Client: My target is the bacterial UPF0235 protein A2Y70_05550, or possibly one domain of it: MATLLTVKVQPRAKAPGVEKLGPGVFRVRVVAAPEKGRANREVAERLAEYLDVPPSRLTLVRGAASSHKKFRLEP

The starting design is a helical minibinder of 87 residues: LDERFYRAVLRGFREVAREELRRRREEGEGELSEEELEEFFDRVDDLDYDEFARERGLSEEEERKYIIAFHMSIGNLSPEEQLRLVQ

Predicted structure:
């Protein structure tokens, strides 16, 4: 059973990290500039570390070009 | 969540999206494909957030409420559903 996670991304952060805002809702602060490829990879890596899962269990399913992203957490 | 934030989130999203759709129509751009529609609303999301949150100077708590309200409303809609909401 896959779980959908909602992420609000804050780029260019001096203090990167992950904050859980509610069930399945996270704010992720990243160092990368908002350029899509770099920020998207950093978001996935930080979220996976926060959740203690391998990054391969996270799939970006919406919001590649947006600060509002959805990831699917694979079983 | 506060009803005012919920309504403001929806109103802002609709206003920004409608202005962008009007601009496309005036410029003679064709209908959006399914993939183009997703990218369109992703852009609208960022524009709406910038206008609603940054220009108003929201406190950190108010910003958290905005993110959650967006998730529970607009963020749960497919791009096609978002288009229906705007039209």
């Amino acid at each position: 059973m896959a779980t959908l996670l909602t992420v609000k991304v804050q780029p260019r952060a001096k203090a990167p990290g992950v904050e859980k805002l509610g069930p399945g809702v996270f704010r992720v602060r990243v160092v990368a500039a908002p350029e899509k490829g770099r920020a998207n990879r950093e978001v996935a890596e930080r979220l996976a570390e926060y959740l203690d899962v391998p990054p391969s269990r996270l799939t970006l399913v919406r919001g590649a070009a947006s600060s509002h992203k959805k990831f699917r957490l694979e079983p | 969540l506060d009803e005012r934030f919920y309504r403001a989130v929806l109103r802002g999203f609709r206003e920004v999206a409608r202005e962008e759709l009007r601009r496309r129509r005036e410029e003679g751009e064709g209908e959006l494909s399914e993939e183009e529609l997703e990218e369109f609303f992703d852009r609208v999301d960022d524009l709406d957030y910038d206008e609603f949150a940054r220009e108003r100077g929201l406190s950190e708590e108010e910003e958290r409420k905005y993110i959650i309200a967006f998730h529970m409303s607009i963020g749960n809609l497919s791009p096609e559903e978002q288009l229906r909401l705007v039209q």

Where does it sit?

Consultant: Across several strands and a loop. Binder helix 2 follows the target's loop from G63 to S67, while helix 3 lies over the target's T6, K8, L21 and V25. All structures and outcomes here come from comparing computed models, with nothing measured. Each step changes the parent, meaning the best design so far.

Client: What comes of changing the binder's R to E at position 25, Y to H at position 49 and Q to L at position 82?

Consultant: Predicted binding is essentially unchanged, so the parent stays. H49 rests against the target's K8 and H68, as tyrosine does, and adds a hydrogen bond to H68. L82 gives up a hydrogen bond to target R62, and position 25 has no lasting contact.

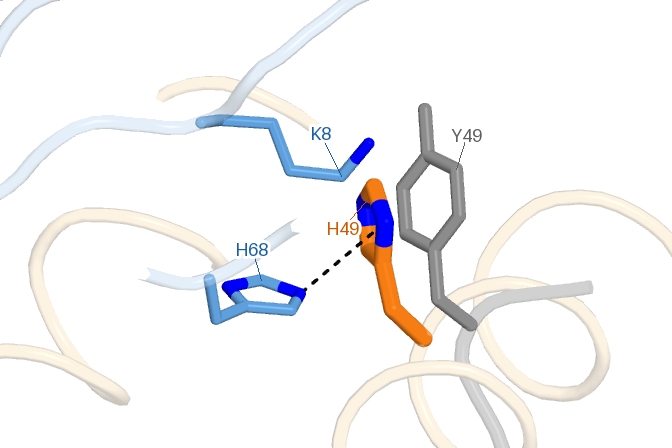
Y to H at position 49 beside target K8 and H68, with the old side chain gray, the new one orange and target residues blue. In every panel, a dashed line is a polar contact in that particular model; the text counts only contacts that most of the models share.

Client: And V to I at position 16, Q to L at position 82 and V to L at position 86?

Consultant: Predicted binding is much weaker. Of the original residues, only Q82 steadily contacts the target, at R62. The variant cannot be placed reliably, so contacts do not explain the drop.

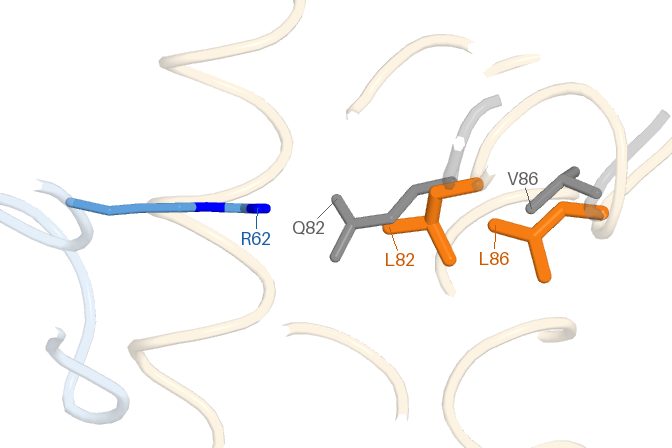
Q to L at position 82 and V to L at position 86, overlaid on the parent's pose, with target R62.

Client: What about F to Y at position 13, D to A at position 48 and G to I at position 75?

Consultant: This comes out far ahead in the prediction and becomes the parent. G75 offers only a backbone hydrogen bond to target K70, whereas I75 nestles against target T6 and H68 and bonds through its backbone to R62. Y13 grazes that arginine, and position 48 stays off the target. Added nonpolar packing plausibly explains the gain, though the changes are not separated.

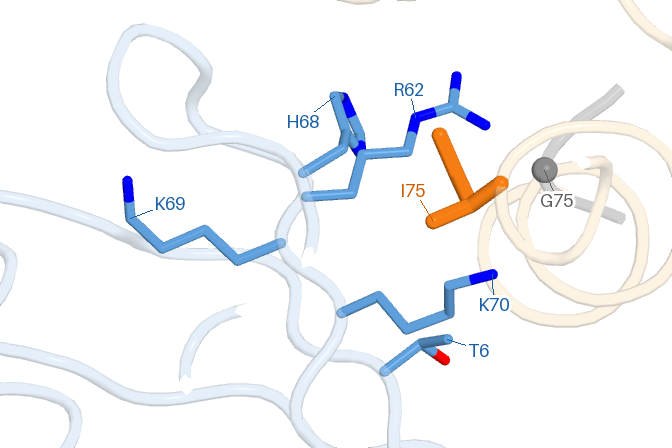
G to I at position 75, with target T6, R62, H68 and K70.

Client: How about D to Q at position 46, H to L at position 71 and L to Y at position 77?

Consultant: That is a far poorer predicted binder, with no dependable placement. In the parent, D46 hydrogen-bonds to target S67, H71 to target T6 and H68, and the L77 backbone to target R62. Leucine cannot make histidine's side-chain bonds, which may contribute.

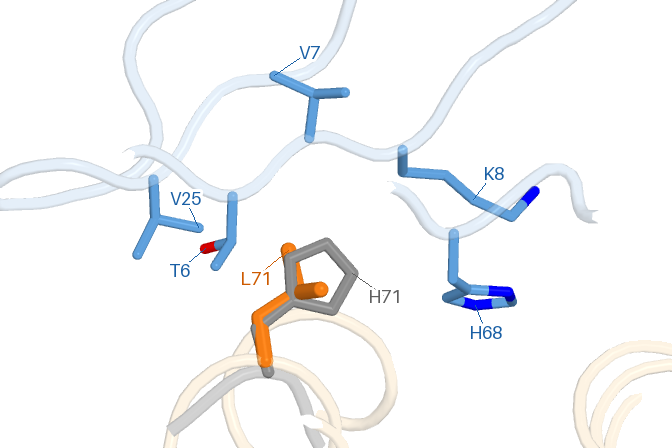
H to L at position 71, with target T6, V7, K8, V25 and H68.

Client: Suppose we take D to Q at position 45, E to W at position 60 and I to Y at position 74?

Consultant: Predicted binding is greatly reduced. Q45 trades a salt bridge with target R62 for hydrogen bonds to target S66 and the H68 backbone. Position 74 loses its backbone bond to R62 too. W60 leans on target E19 and L21, while the binder's R64 loses its salt bridge to E19. The new contacts apparently fail to replace the charge pairs.

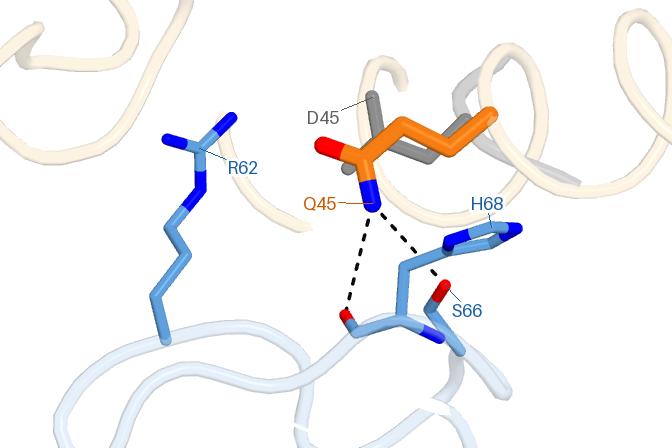
D to Q at position 45, with target R62, S66 and H68.

Client: What of D to H at position 42, R to F at position 64 and Q to Y at position 82?

Consultant: These are predicted to destabilize the complex severely, leaving its arrangement uncertain. The parent's D42 hydrogen-bonds to the target backbone at A64 and A65, R64 pairs with target E19, and Q82 bonds to target R62. Aromatic rings may suit those polar partners poorly.

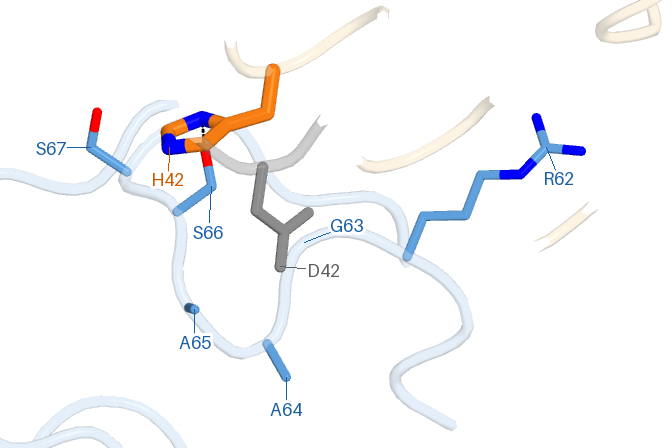
D to H at position 42, with target R62 through S67.

Client: And I to M at position 67, H to M at position 71 and I to Y at position 74?

Consultant: The variant falls far behind in the prediction. M67 keeps target K8 but leaves L21 for V25 and H68. M71 still touches target T6 and V25, without histidine's hydrogen bonds, and Y74 retains the backbone bond to target R62. Flexible methionines may fit the strands less precisely.

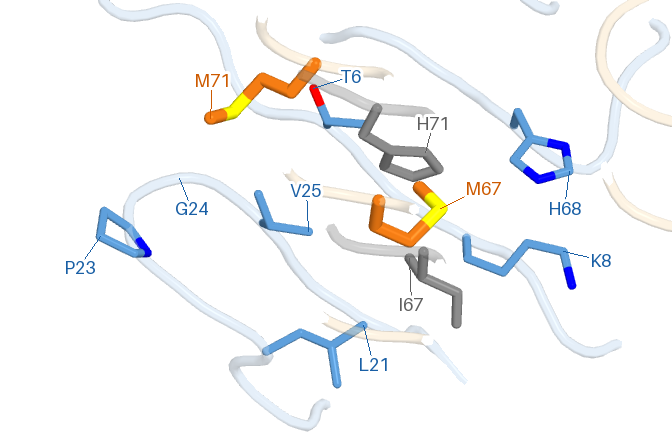
H to M at position 71 and I to M at position 67, with target T6, K8, L21, V25 and H68.

Client: What happens with D to E at position 46, I to D at position 75 and Q to V at position 82?

Consultant: Predicted binding is far weaker. E46 preserves the hydrogen bonds to target S67, but V82 loses target R62. D75 hydrogen-bonds to target T6 instead of packing against T6 and H68. Drawing a carboxylate out of water into that spot may cost more than the bond repays.

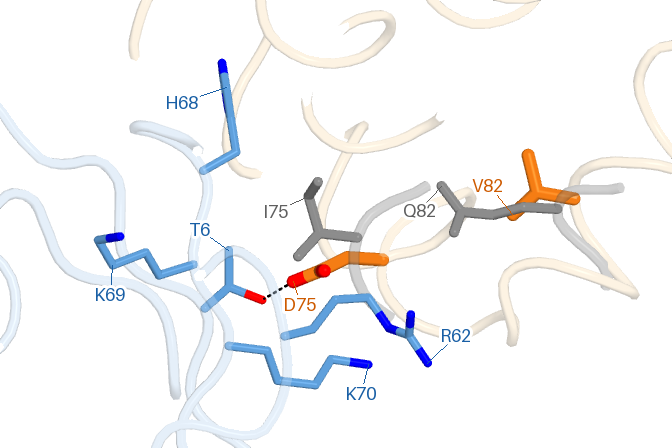
I to D at position 75 and Q to V at position 82, with target T6, R62, H68 and K70.

Client: How do Y to E at position 13, I to E at position 68 and N to Y at position 76 fare?

Consultant: They give a much poorer predicted binder, with no trustworthy pose. In the parent, Y13 brushes target R62, the N76 backbone bonds to target K70, and I68 rests on target L21. A charge facing that leucine is one possible cause.

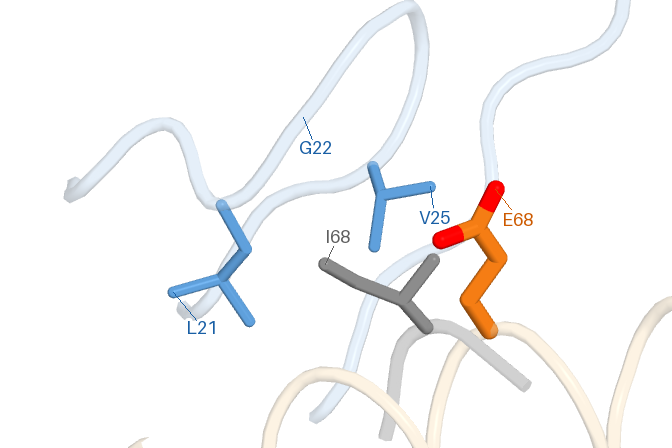
I to E at position 68, with target L21, G22 and V25.

Client: And D to P at position 42, D to E at position 46 and E to K at position 60?

Consultant: Predicted binding is sharply reduced, and the binder shifts. P42 still touches the target loop but loses the hydrogen bonds to its backbone, while E46 only skims target P11 and S67. K60 pairs with target E19 as the binder's R64 lets go. A loosened hold on the loop probably contributes.

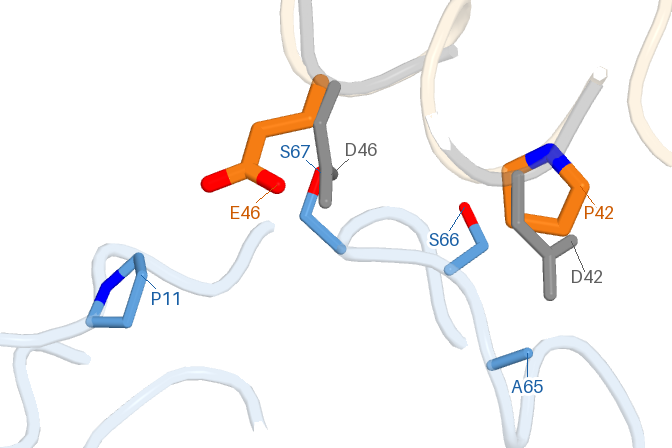
D to P at position 42 and D to E at position 46, with the parent overlaid on the new pose beside target P11, A65, S66 and S67.

Client: What about I to F at position 68, H to N at position 71 and Q to Y at position 82?

Consultant: This comes out behind in the prediction. F68 moves from target L21 to G22 and V25, and Y82 hardly reaches target R62. N71 touches target T6 and V25 but lacks histidine's hydrogen bonds, suggesting that polarity alone is not enough there.

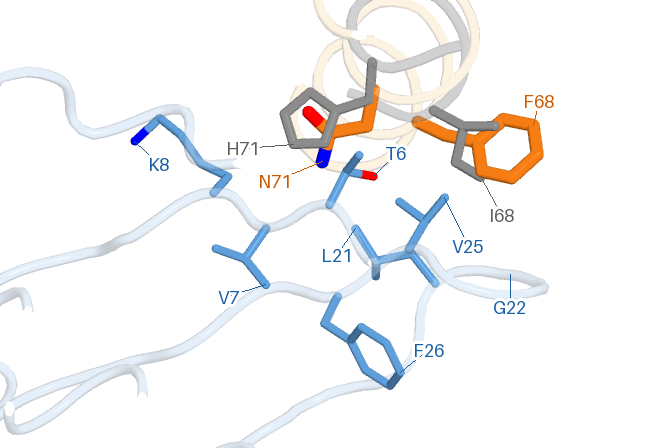
H to N at position 71 and I to F at position 68, with target T6, L21, G22 and V25.

Client: Then I to R at position 68, H to M at position 71 and I to D at position 75?

Consultant: Together they are predicted to destabilize the complex greatly. R68 bonds to the backbone of target L21 instead of packing against it, and M71 keeps only target V25. D75 gains a salt bridge to target K70 but leaves target H68. The new polar contacts seem not to compensate for the lost fit.

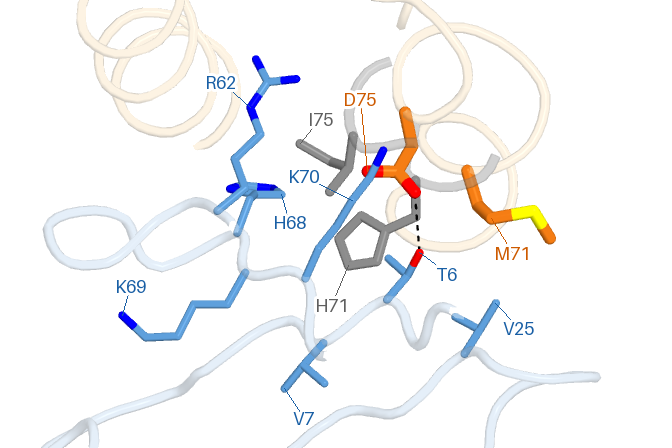
I to D at position 75 and H to M at position 71, with target T6, V25, H68 and K70.

Client: How about G to I at position 12, V to I at position 16 and I to S at position 75?

Consultant: Predicted binding is weaker. Positions 12 and 16 have no regular target contact before or after. S75 hydrogen-bonds to target T6 but loses isoleucine's packing on T6 and H68. That fits a need for nonpolar bulk, though the other changes could act through the binder's fold.

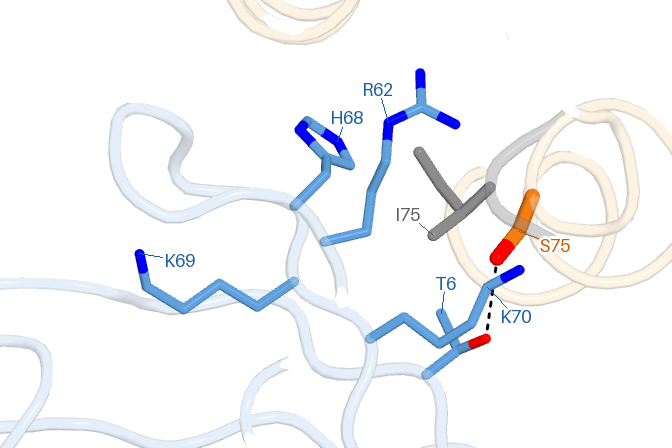
I to S at position 75, with target T6, R62, H68 and K70.

Client: And R to W at position 64, I to W at position 75 and Q to D at position 82?

Consultant: The result is a poorer predicted binder. D82 turns a hydrogen bond with target R62 into a salt bridge, but W64 loses the bridge to target E19. W75 leaves target T6 and H68 and merely grazes R62, so tryptophan may be too large there.

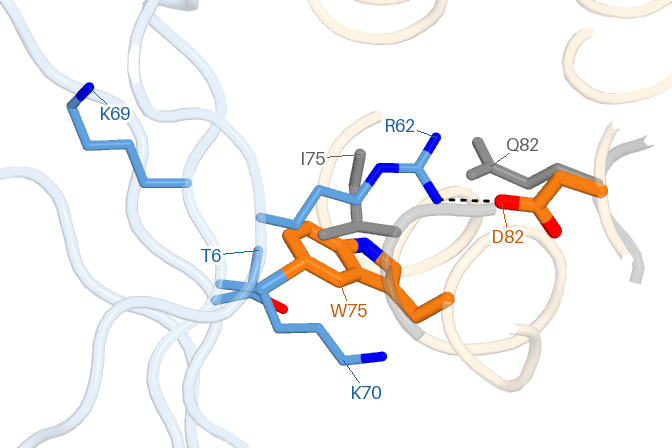
I to W at position 75 and Q to D at position 82, with the parent overlaid on the new pose beside target T6, R62, K69 and K70.

Client: What follows from H to I at position 71, I to E at position 75 and Q to M at position 82?

Consultant: Predicted binding is greatly reduced. I71 retains only packing on target T6, and M82 touches target R62 without a hydrogen bond. E75 bonds to target T6 and pairs with K70, but leaves H68. The binder's I67 and I68 also come off target L21, suggesting that helix 3 sits less snugly.

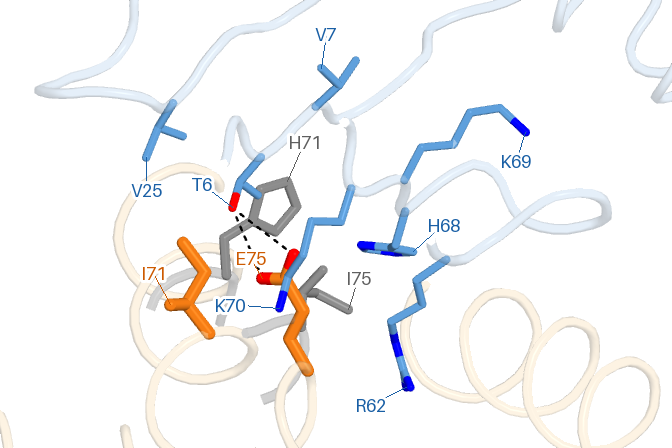
I to E at position 75 and H to I at position 71, with target T6, V25, H68 and K70.

Client: What about R to E at position 25, Y to H at position 49 and E to A at position 80?

Consultant: Predicted binding is improved, and this becomes the parent. H49 keeps the packing on target K8 and H68 and adds a hydrogen bond to H68. Positions 25 and 80 stay off the target. Elsewhere, binder I75 reaches target K69 and N76 gains a hydrogen bond to target K70, while Q82 loses its bond to target R62. The new contacts may help, but E25 and H49 also appear in the neutral first step, with a different parent and third change, so neither earns the credit alone.

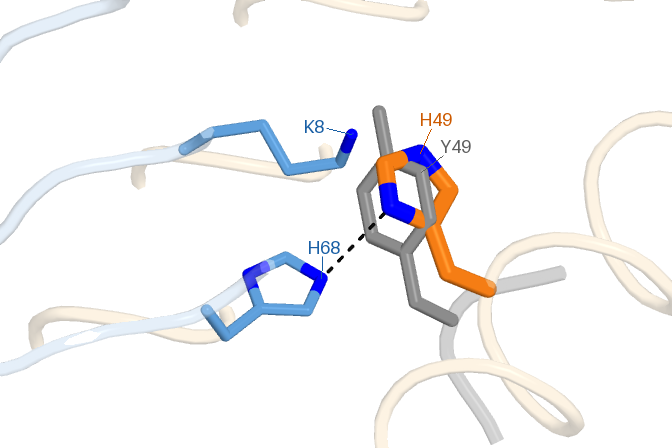
Y to H at position 49, with target K8 and H68.

Client: Which design is best overall?

Consultant: That one, far ahead of the start in the prediction. It carries Y13, A48 and I75, followed by E25, H49 and A80: LDERFYRAVLRGYREVAREELRRREEEGEGELSEEELEEFFDRVDDLAHDEFARERGLSEEEERKYIIAFHMSIINLSPAEQLRLVQ

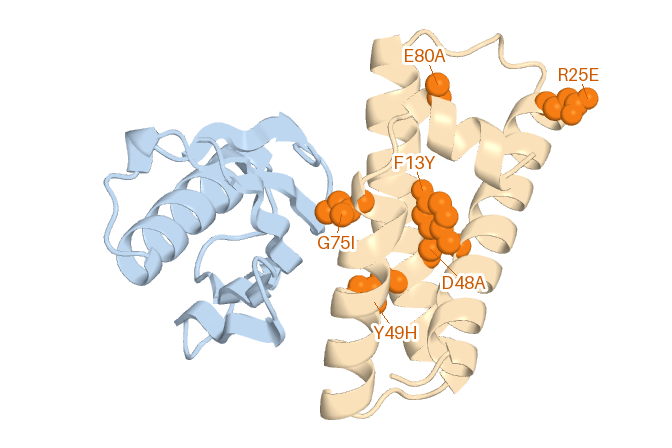
The final complex, with the target pale blue, the binder pale orange and side chains that differ from the start as orange spheres.

Client: So what does this target want from a binder?

Consultant: Changes come in groups, so each preference is an inference. On binder helix 3, the predictions favor a medium-sized nonpolar side chain, isoleucine, at position 75 against target T6 and H68, with histidine at 71 both packing and hydrogen-bonding. Isoleucines at 67 and 68 cover target L21, and arginine at 64 pairs with target E19.

On helix 2, they favor aspartates at 42 and 46 to hydrogen-bond with the target loop, an acid at 45 for target R62, and a ring at 49 against target K8 and H68.

They disfavor designs that replace H71, put a charge at 68, or make position 75 acidic, tiny or very bulky, even when a new salt bridge appears in exchange.